Side-chain changes in a minibinder against aspartate carbamoyltransferase

The binder covers a surface of aspartate carbamoyltransferase formed by a helix near the start of the target sequence, another near its end, and neighboring loops. Leucines and prolines give this surface a nonpolar character, interrupted by several arginines. The binder has 66 residues and meets it with two helices. All structures and binding effects described here are computed estimates that await experimental confirmation.

Target sequence: MGRVDGLHVVLCGDLRHGRTARSLALLLTRYEGVRMSFVAPAVVQMEPDILSLLETRRVPYTVTDNLRGAVTDCDVVYQTRIQKERFTDPGEFGRARGDTRIDARLMERLPQRAIVMHPLPRVDEIDPEVDADPRAAYFRQARNGVAVRMALLEMLLGETSPA

Starting binder: HMSPIEKLEVLQEKEAKILKKLYREGRKRAGKPASEEEMEDFAQFLKDFFQEYKQGVKEELEAAAQ

The predicted pose of the binder on its target:
Amino acid sequence: MGRVDGLHVVLCGDLRHGRTARSLALLLTRYEGVRMSFVAPAVVQMEPDILSLLETRRVPYTVTDNLRGAVTDCDVVYQTRIQKERFTDPGEFGRARGDTRIDARLMERLPQRAIVMHPLPRVDEIDPEVDADPRAAYFRQARNGVAVRMALLEMLLGETSPA
Amino acid sequence: HMSPIEKLEVLQEKEAKILKKLYREGRKRAGKPASEEEMEDFAQFLKDFFQEYKQGVKEELEAAAQ
Repeated sequence: MGRVDGLHVVLCGDLRHGRTARSLALLLTRYEGVRMSFVAPAVVQMEPDILSLLETRRVPYTVTDNLRGAVTDCDVVYQTRIQKERFTDPGEFGRARGDTRIDARLMERLPQRAIVMHPLPRVDEIDPEVDADPRAAYFRQARNGVAVRMALLEMLLGETSPA
Repeated sequence: HMSPIEKLEVLQEKEAKILKKLYREGRKRAGKPASEEEMEDFAQFLKDFFQEYKQGVKEELEAAAQ
């Protein structure tokens, strides 16, 4: 009744400098049956304070840099932009952009039920060809203002899963 | 008078109020009313979500102005 059992959320991109990935992870600890995968190169991986909190709240999680593997059974991929303004070393910025790009081949591995979310605007972390996929929830925001946010609410409220 | 960023901020404030209300009401409909802590976590997530969008728009405007 209202909960999605076994919800698997993949958070990827810049998990070190992006504040939204942290606050989403915190919010998700309030739900039962949630597990998380933090997918990023080491230089921009989720910080230990969040991981310790997940352990305290007994939320299962994995840490990896293998996006293709992480998405095979997920319900949500939350992609984030690399925040280049947070880097002083261009070499470090280049390493941070690693292989967490979402392209058509990644979408072939993504479950049909899953959605891809992004706060927008997108730069190069999601290929434009992905925009046409029905699982790409982020682009409806540009047309209707509310549609991406409603997909987010549906995920957080679990209203569509049991039906 | 308002810059594009200021207009975006006003829109985001209105959207945040709507989304918080919808979240609270949706939790009630699901039989799991949101606690104050859950509402705070949701509000913080919305704030961060909107801030990242606004930052991206700022960068696009700056790039266009060169």

In the starting design, which is the first running best, the binder's first helix brings Leu19, Leu22 and Tyr23 against the target's late helix, between Arg149 and Leu157. Its second helix places Phe42 and Phe45 among target leucines, and Phe49 and Tyr53 against the target loop running from Pro119 to Pro121.

Y23E+F45L+Y53W+E60V is predicted to be a heavy loser for binding the target. No reliable bound structure emerges, so the new contacts are unknown. The mutant gives up binder Tyr23, which hydrogen-bonds to target Tyr31, and shrinks binder Phe45, which rests among target leucines. It also alters both binder residues that lie against target Pro121. The loss cannot be assigned to any one change.

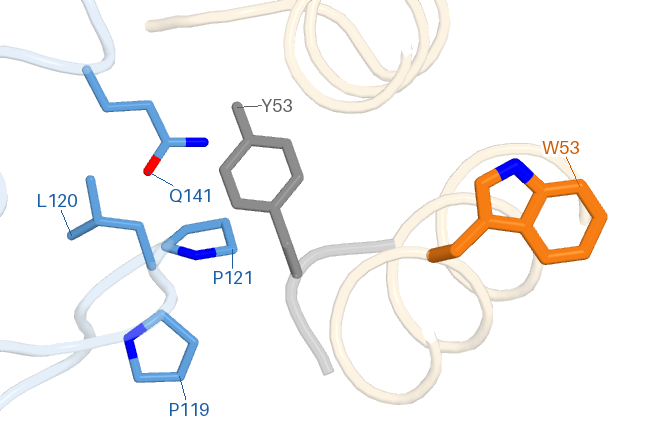
Y53W laid onto the earlier pose near target Pro119, Leu120 and Pro121, with the old side chain gray, the new one orange and target residues blue. Here and below, any dashes link polar atoms that lie close in one sampled model; the text counts only contacts that most of the models share.

Versus the running best, the G26T mutant is probably the stronger binder. Gly26, in the binder's first helix, only grazes target Leu157 and Glu159, whereas threonine sits against Leu157. Binder Arg27 also gains contact with target Tyr31. The added side chain likely fills space that glycine leaves empty beside the leucine. G26T is carried forward.

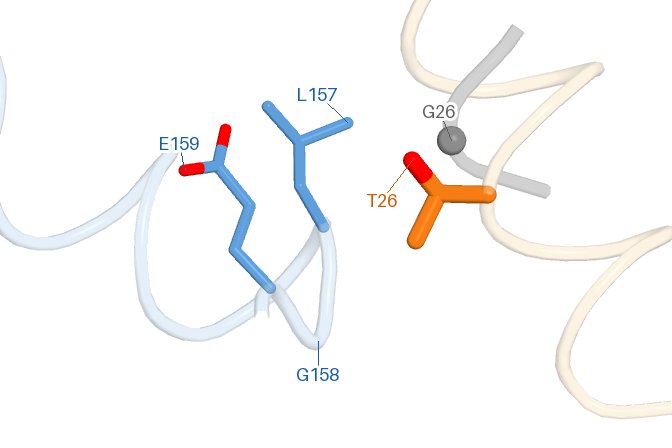
G26T beside target Leu157, Gly158 and Glu159.

E15D+L19A+V57F+E60Y yields a binder predicted to grip the target far less firmly than the running best. In the first helix, Asp15 meets target Gly145, and Ala19 loses the leucine's contacts with target Val148 and Leu153. In the second, Phe57 and Tyr60 fail to hold target Pro121 as valine and glutamate did. The combined loss of nonpolar contact plausibly explains the drop, and the mutant is set aside.

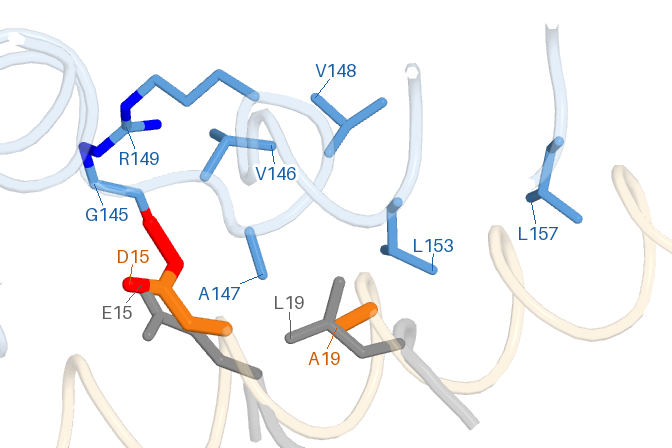
E15D and L19A near target Gly145, Val148, Arg149 and Leu153.

The E60S mutant's predicted grip on the target is much looser than before. Glu60, late in the binder's second helix, lies against target Pro121, and serine appears too short to reach it. Farther away, binder Arg27 loses target Tyr31, and binder Lys32 loses its salt bridge to target Asp5. The local contact alone does not readily explain so large an effect.

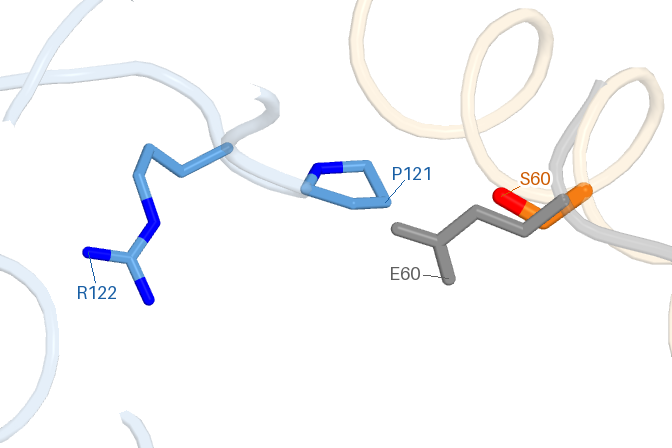
E60S near target Pro121 and Arg122.

Predicted binding after A30Q+Y53Q is stronger. Ala30, at the end of the binder's first helix, has no lasting contact, but glutamine hydrogen-bonds to target Glu159 and the backbone of Leu157. At binder position 53, glutamine trades the tyrosine's contacts with target Leu120 and Pro121 for contact with Pro119 and a hydrogen bond to its backbone. Binder Ile18 and Leu22 also settle against target Arg149. Neutral amides seem well suited to these exposed backbone groups, though the share of each change is unknown. Both join the running best.

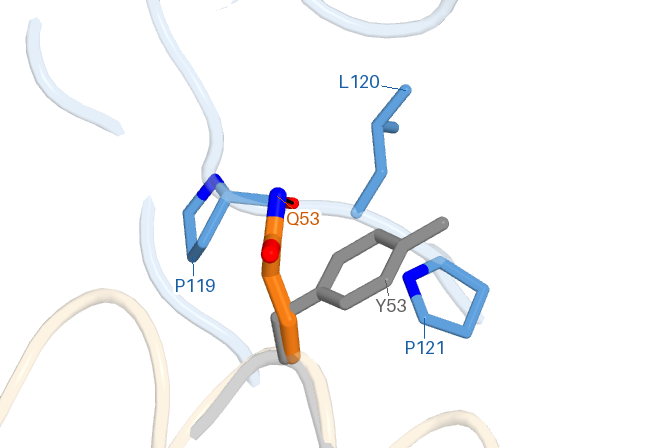
Y53Q beside target Pro119, Leu120 and Pro121.

For binding to the target, D41L is predicted to be about neutral. Asp41, in the binder's second helix, touches target Leu27 and forms a salt bridge with Arg30. Leucine gives up the bridge but lies against target Leu26, Leu27 and Arg30. The added nonpolar contact may roughly repay the lost charge pair. The running best keeps Asp41.

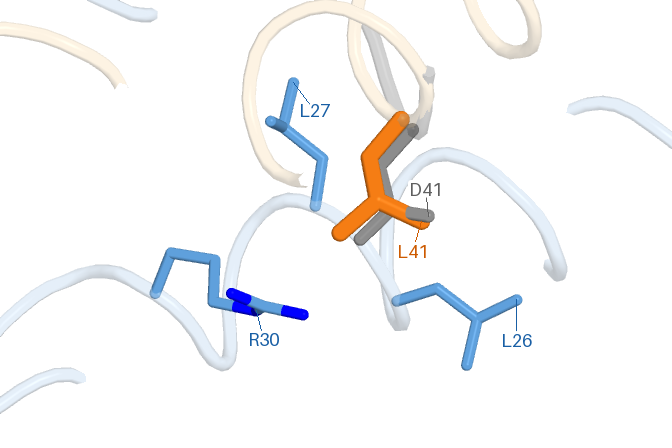
D41L among target Leu26, Leu27 and Arg30.

Y23K+Q53H comes out as a loser for predicted binding, by a wide margin. Binder Lys23 makes no stable contact, forfeiting the tyrosine's hydrogen bond to target Tyr31 and its fit against Leu156 and Leu157. Binder His53 still bonds to the target backbone, at Pro119 and Leu120. The binder shifts, and its Leu19 and Leu22 leave target Arg149. The lost tyrosine is the likelier cause, although this pair does not isolate it. Neither change is kept.

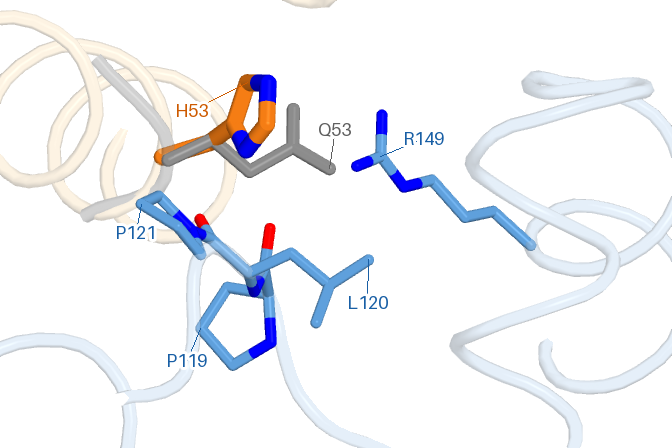
Q53H near target Pro119, Leu120, Pro121 and Arg149.

Versus the running best, the T26G+Q53E mutant is probably a much weaker binder. Returning binder position 26 to glycine leaves only a glancing contact with target Leu157. Binder Glu53 abandons the backbone of target Pro119 for a salt bridge with Arg149, as the binder shifts and its Ile18 and Leu22 lose that arginine. Unlike glutamine, a charged glutamate cannot donate a hydrogen bond, which may explain its change of partner. The running best stands.

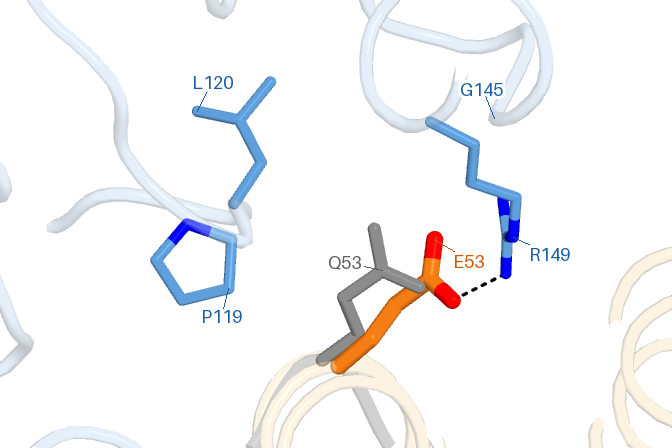
Q53E near target Pro119, Leu120, Gly145 and Arg149.

I18Y+E37Q+E38D+L46Q yields a binder expected to hold the target much less firmly than the running best. Binder Gln37 moves closer to target Arg30, and Asp38 forms a salt bridge with it, while Gln46 loses the leucine's slight contact with target Leu152. Binder Tyr18 meets target Val146 instead of Arg149. The pose shifts, taking binder Leu22 off target Arg149 and Leu153, and Tyr23 off Leu157. The gains at Arg30 apparently cannot offset a displaced first helix, and no change is retained.

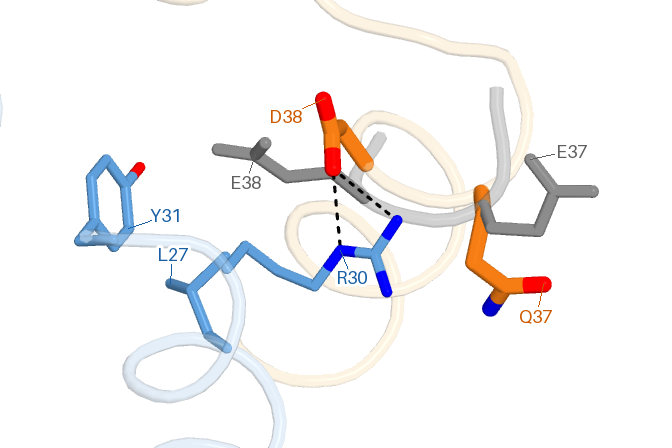
E38D and E37Q near target Leu27, Arg30 and Tyr31.

The L19Y+L22Y+Q51D+Q53W mutant's modelled grip is far looser than before. Binder Tyr19 hydrogen-bonds to target Arg149 and reaches Leu153, while Tyr22 exchanges Arg149 for Leu157. Binder position 51 stays out of contact. Binder Trp53 lies against target Leu120 and Val148 but lacks the glutamine's bond to the Pro119 backbone, and binder Ile18 and Thr26 lose Arg149 and Glu159, respectively. The larger rings may disturb a fit that smaller residues already achieve. The running best is unchanged.

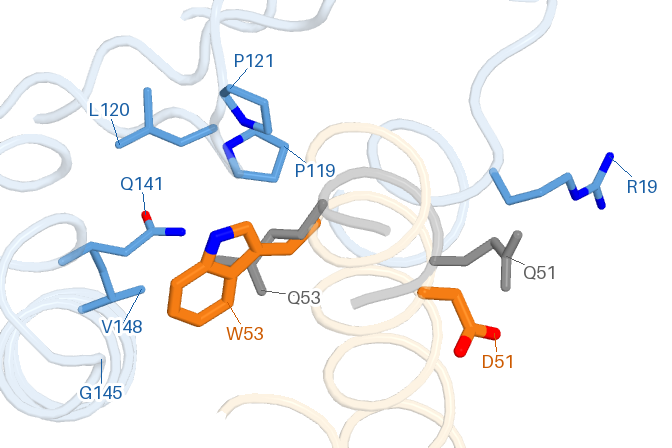
Q53W and Q51D with target Arg19, Pro119, Leu120 and Val148.

Computed binding after E38Q+F49L is far weaker, and the mutant has no dependable bound structure. Binder Glu38 had rested against target Arg30, and Phe49 had sat among target Thr20, Tyr78, Pro119 and Leu152. Leucine may underfill that pocket, but removing a negative charge beside the arginine could also contribute. Both changes are dropped.

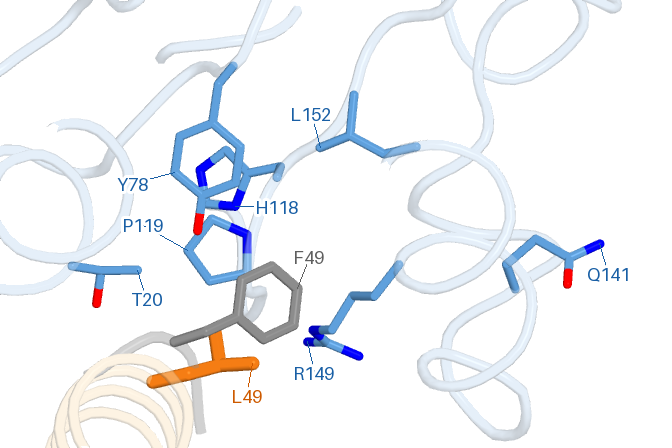
F49L among target Thr20, Tyr78, Pro119 and Leu152.

For binding to the target, E6Q+K14R+D41L+E60Q is predicted to be beneficial. Binder positions 6 and 14, in the first helix, make no persistent target contact before or after. Binder Leu41 again replaces a salt bridge with nonpolar contact around target Leu26, Leu27 and Arg30, and Gln60 keeps the contact with target Pro121. Since D41L alone was about neutral, the gain presumably involves the other changes or their combination; the contacts do not explain it. All four are carried forward.

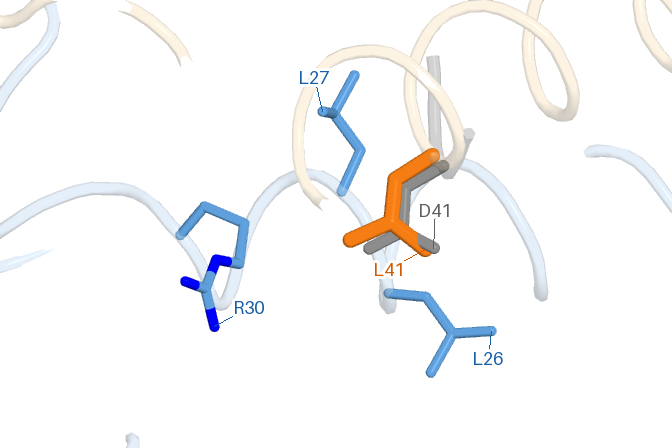
D41L against target Leu26, Leu27 and Arg30.

F49D ranks as a heavy loser for predicted binding. Binder Phe49 fills a pocket lined by target Thr20, Tyr78, Met117, Pro119 and Leu152. Aspartate instead hydrogen-bonds to Tyr78 and pairs with Arg149, while binder Ile18 and Leu22 lose that arginine. These polar bonds probably cannot repay the cost of emptying a largely nonpolar pocket. Together with the earlier leucine mutant, this suggests that the site needs the ring's bulk. Phe49 stays.

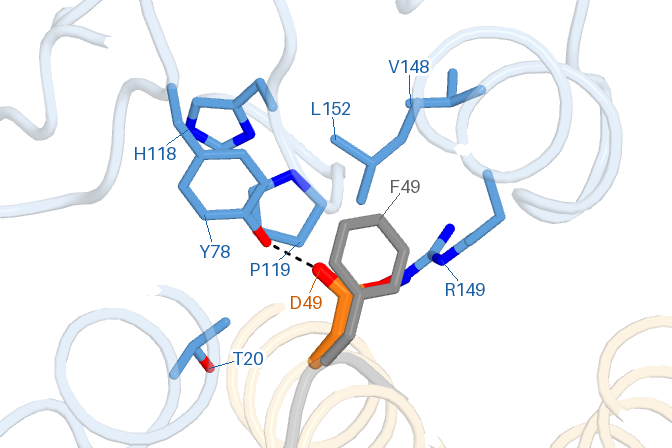
F49D near target Thr20, Tyr78, Pro119, Arg149 and Leu152.

Versus the running best, the E38W mutant is probably much the weaker binder. Glu38, early in the binder's second helix, rests against target Arg30. Tryptophan instead reaches target Leu27, Tyr31 and Leu157 and hydrogen-bonds to Tyr31. Binder Tyr23 loses its own bond to Tyr31, and Ile18 and Leu22 lose target Arg149. The large ring seems to compete for a site that the first helix already serves. Glu38 is retained.

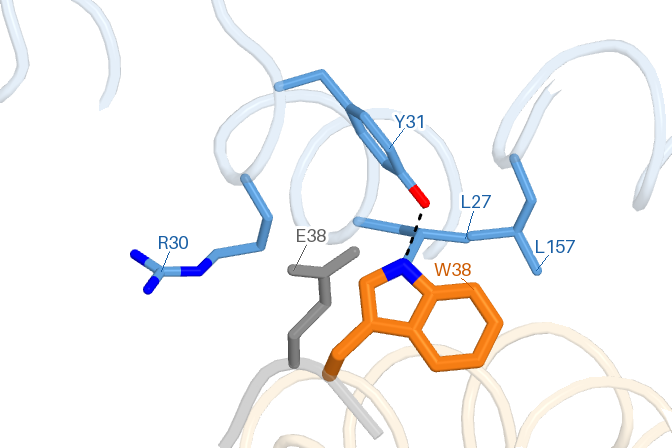
E38W near target Leu27, Arg30, Tyr31 and Leu157.

Y23R yields a binder predicted to grip far less firmly than the running best. Arginine keeps none of binder Tyr23's contacts with target Tyr31, Leu156 and Leu157. The pose shifts, and binder Glu15, Leu19 and Leu22 all lose target Arg149, although binder Glu37 finds a salt bridge with target Arg57. Every charged replacement at binder position 23 has appeared in a much poorer mutant, suggesting that the tyrosine anchors the first helix on the target's leucines. It remains in place.

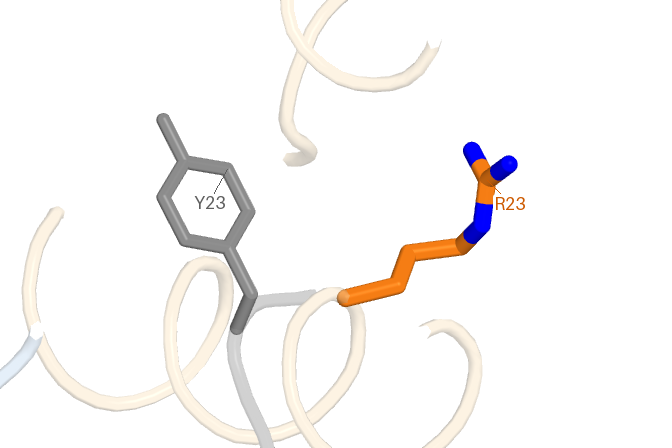
Y23R, with the old binder laid onto the new pose and no target residue close enough to be drawn.

The L11V+F45D mutant's expected grip on the target is much looser than before. Binder position 11 only brushes target Asn144 with either side chain. Binder Phe45, however, spans target Thr20, Ser23, Leu24, Leu27, Leu152, Met155 and Leu156. Aspartate keeps only Leu27 and pairs with target Arg30, and the binder adopts a different pose. Losing this central ring is the probable cause, though it is not tested alone. The mutant is discarded.

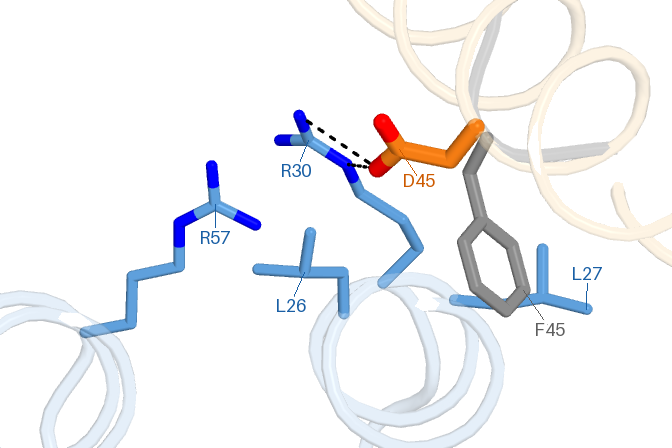
F45D near target Leu26, Leu27, Arg30 and Arg57, with the old binder laid onto the new pose.

Predicted binding after I18W+R27Y+L46F+E52Y is far weaker. Binder Trp18 leaves target Arg149 for Val146 and Met150, Phe46 meets Arg149, and Tyr27 adds a hydrogen bond to target Tyr31. Binder Tyr52 spreads over target Thr80 and His118 to Leu120 and bonds to the Arg81 backbone, but gives up the glutamate's hydrogen bond to target Thr20. Binder Leu22, Gln30 and Lys32 lose target Arg149, Glu159 and Asp5, respectively. The new contacts appear to come at the expense of established ones, and none of the changes is kept.

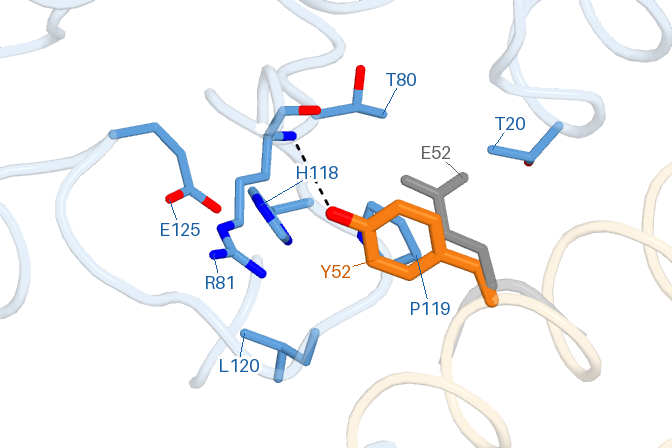
E52Y near target Thr20, Thr80, Arg81, His118, Pro119 and Leu120.

The best design overall carries E6Q+K14R+G26T+A30Q+D41L+Y53Q+E60Q. It is predicted to bind far better than the starting design, with a confidently modelled interface.

Final binder: HMSPIQKLEVLQEREAKILKKLYRETRKRQGKPASEEEMELFAQFLKDFFQEQKQGVKEQLEAAAQ

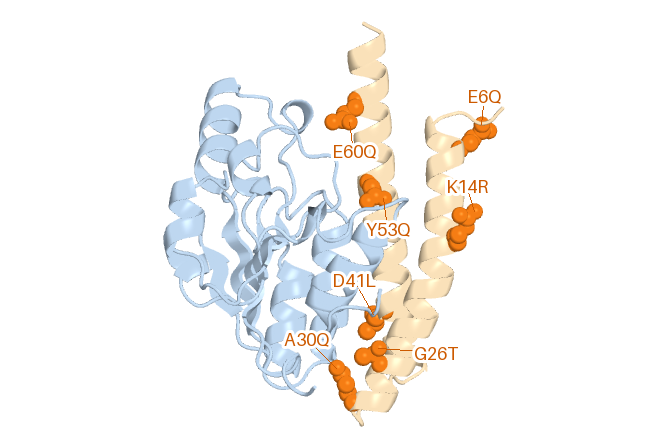
The final complex, with the target pale blue, the binder pale orange and side chains that differ from the start as orange spheres.

The predictions favor an aromatic core on the binder: Phe45, flanked by Phe42, among the target's leucines; Phe49 in the pocket by target Tyr78 and Pro119; and Tyr23 against target Leu156 and Leu157, bonded to Tyr31. They also favor aliphatic residues at binder positions 18, 19 and 22 along target Arg149, a contact that many poorer mutants disrupt.

Around this core, the favored binder has threonine rather than glycine at 26, and glutamines at 30 and 53 that donate hydrogen bonds to the target backbone. Position 60 suits a long, flexible glutamate or glutamine that reaches target Pro121, and position 41 accepts aspartate or leucine. Binder Glu38 stays beside target Arg30, and Asp48 and Glu52 bond to target Thr20. The predictions disfavor charges at binder positions 23, 45 and 49, bulky rings that displace existing contacts, and salt bridges gained at the cost of nonpolar packing.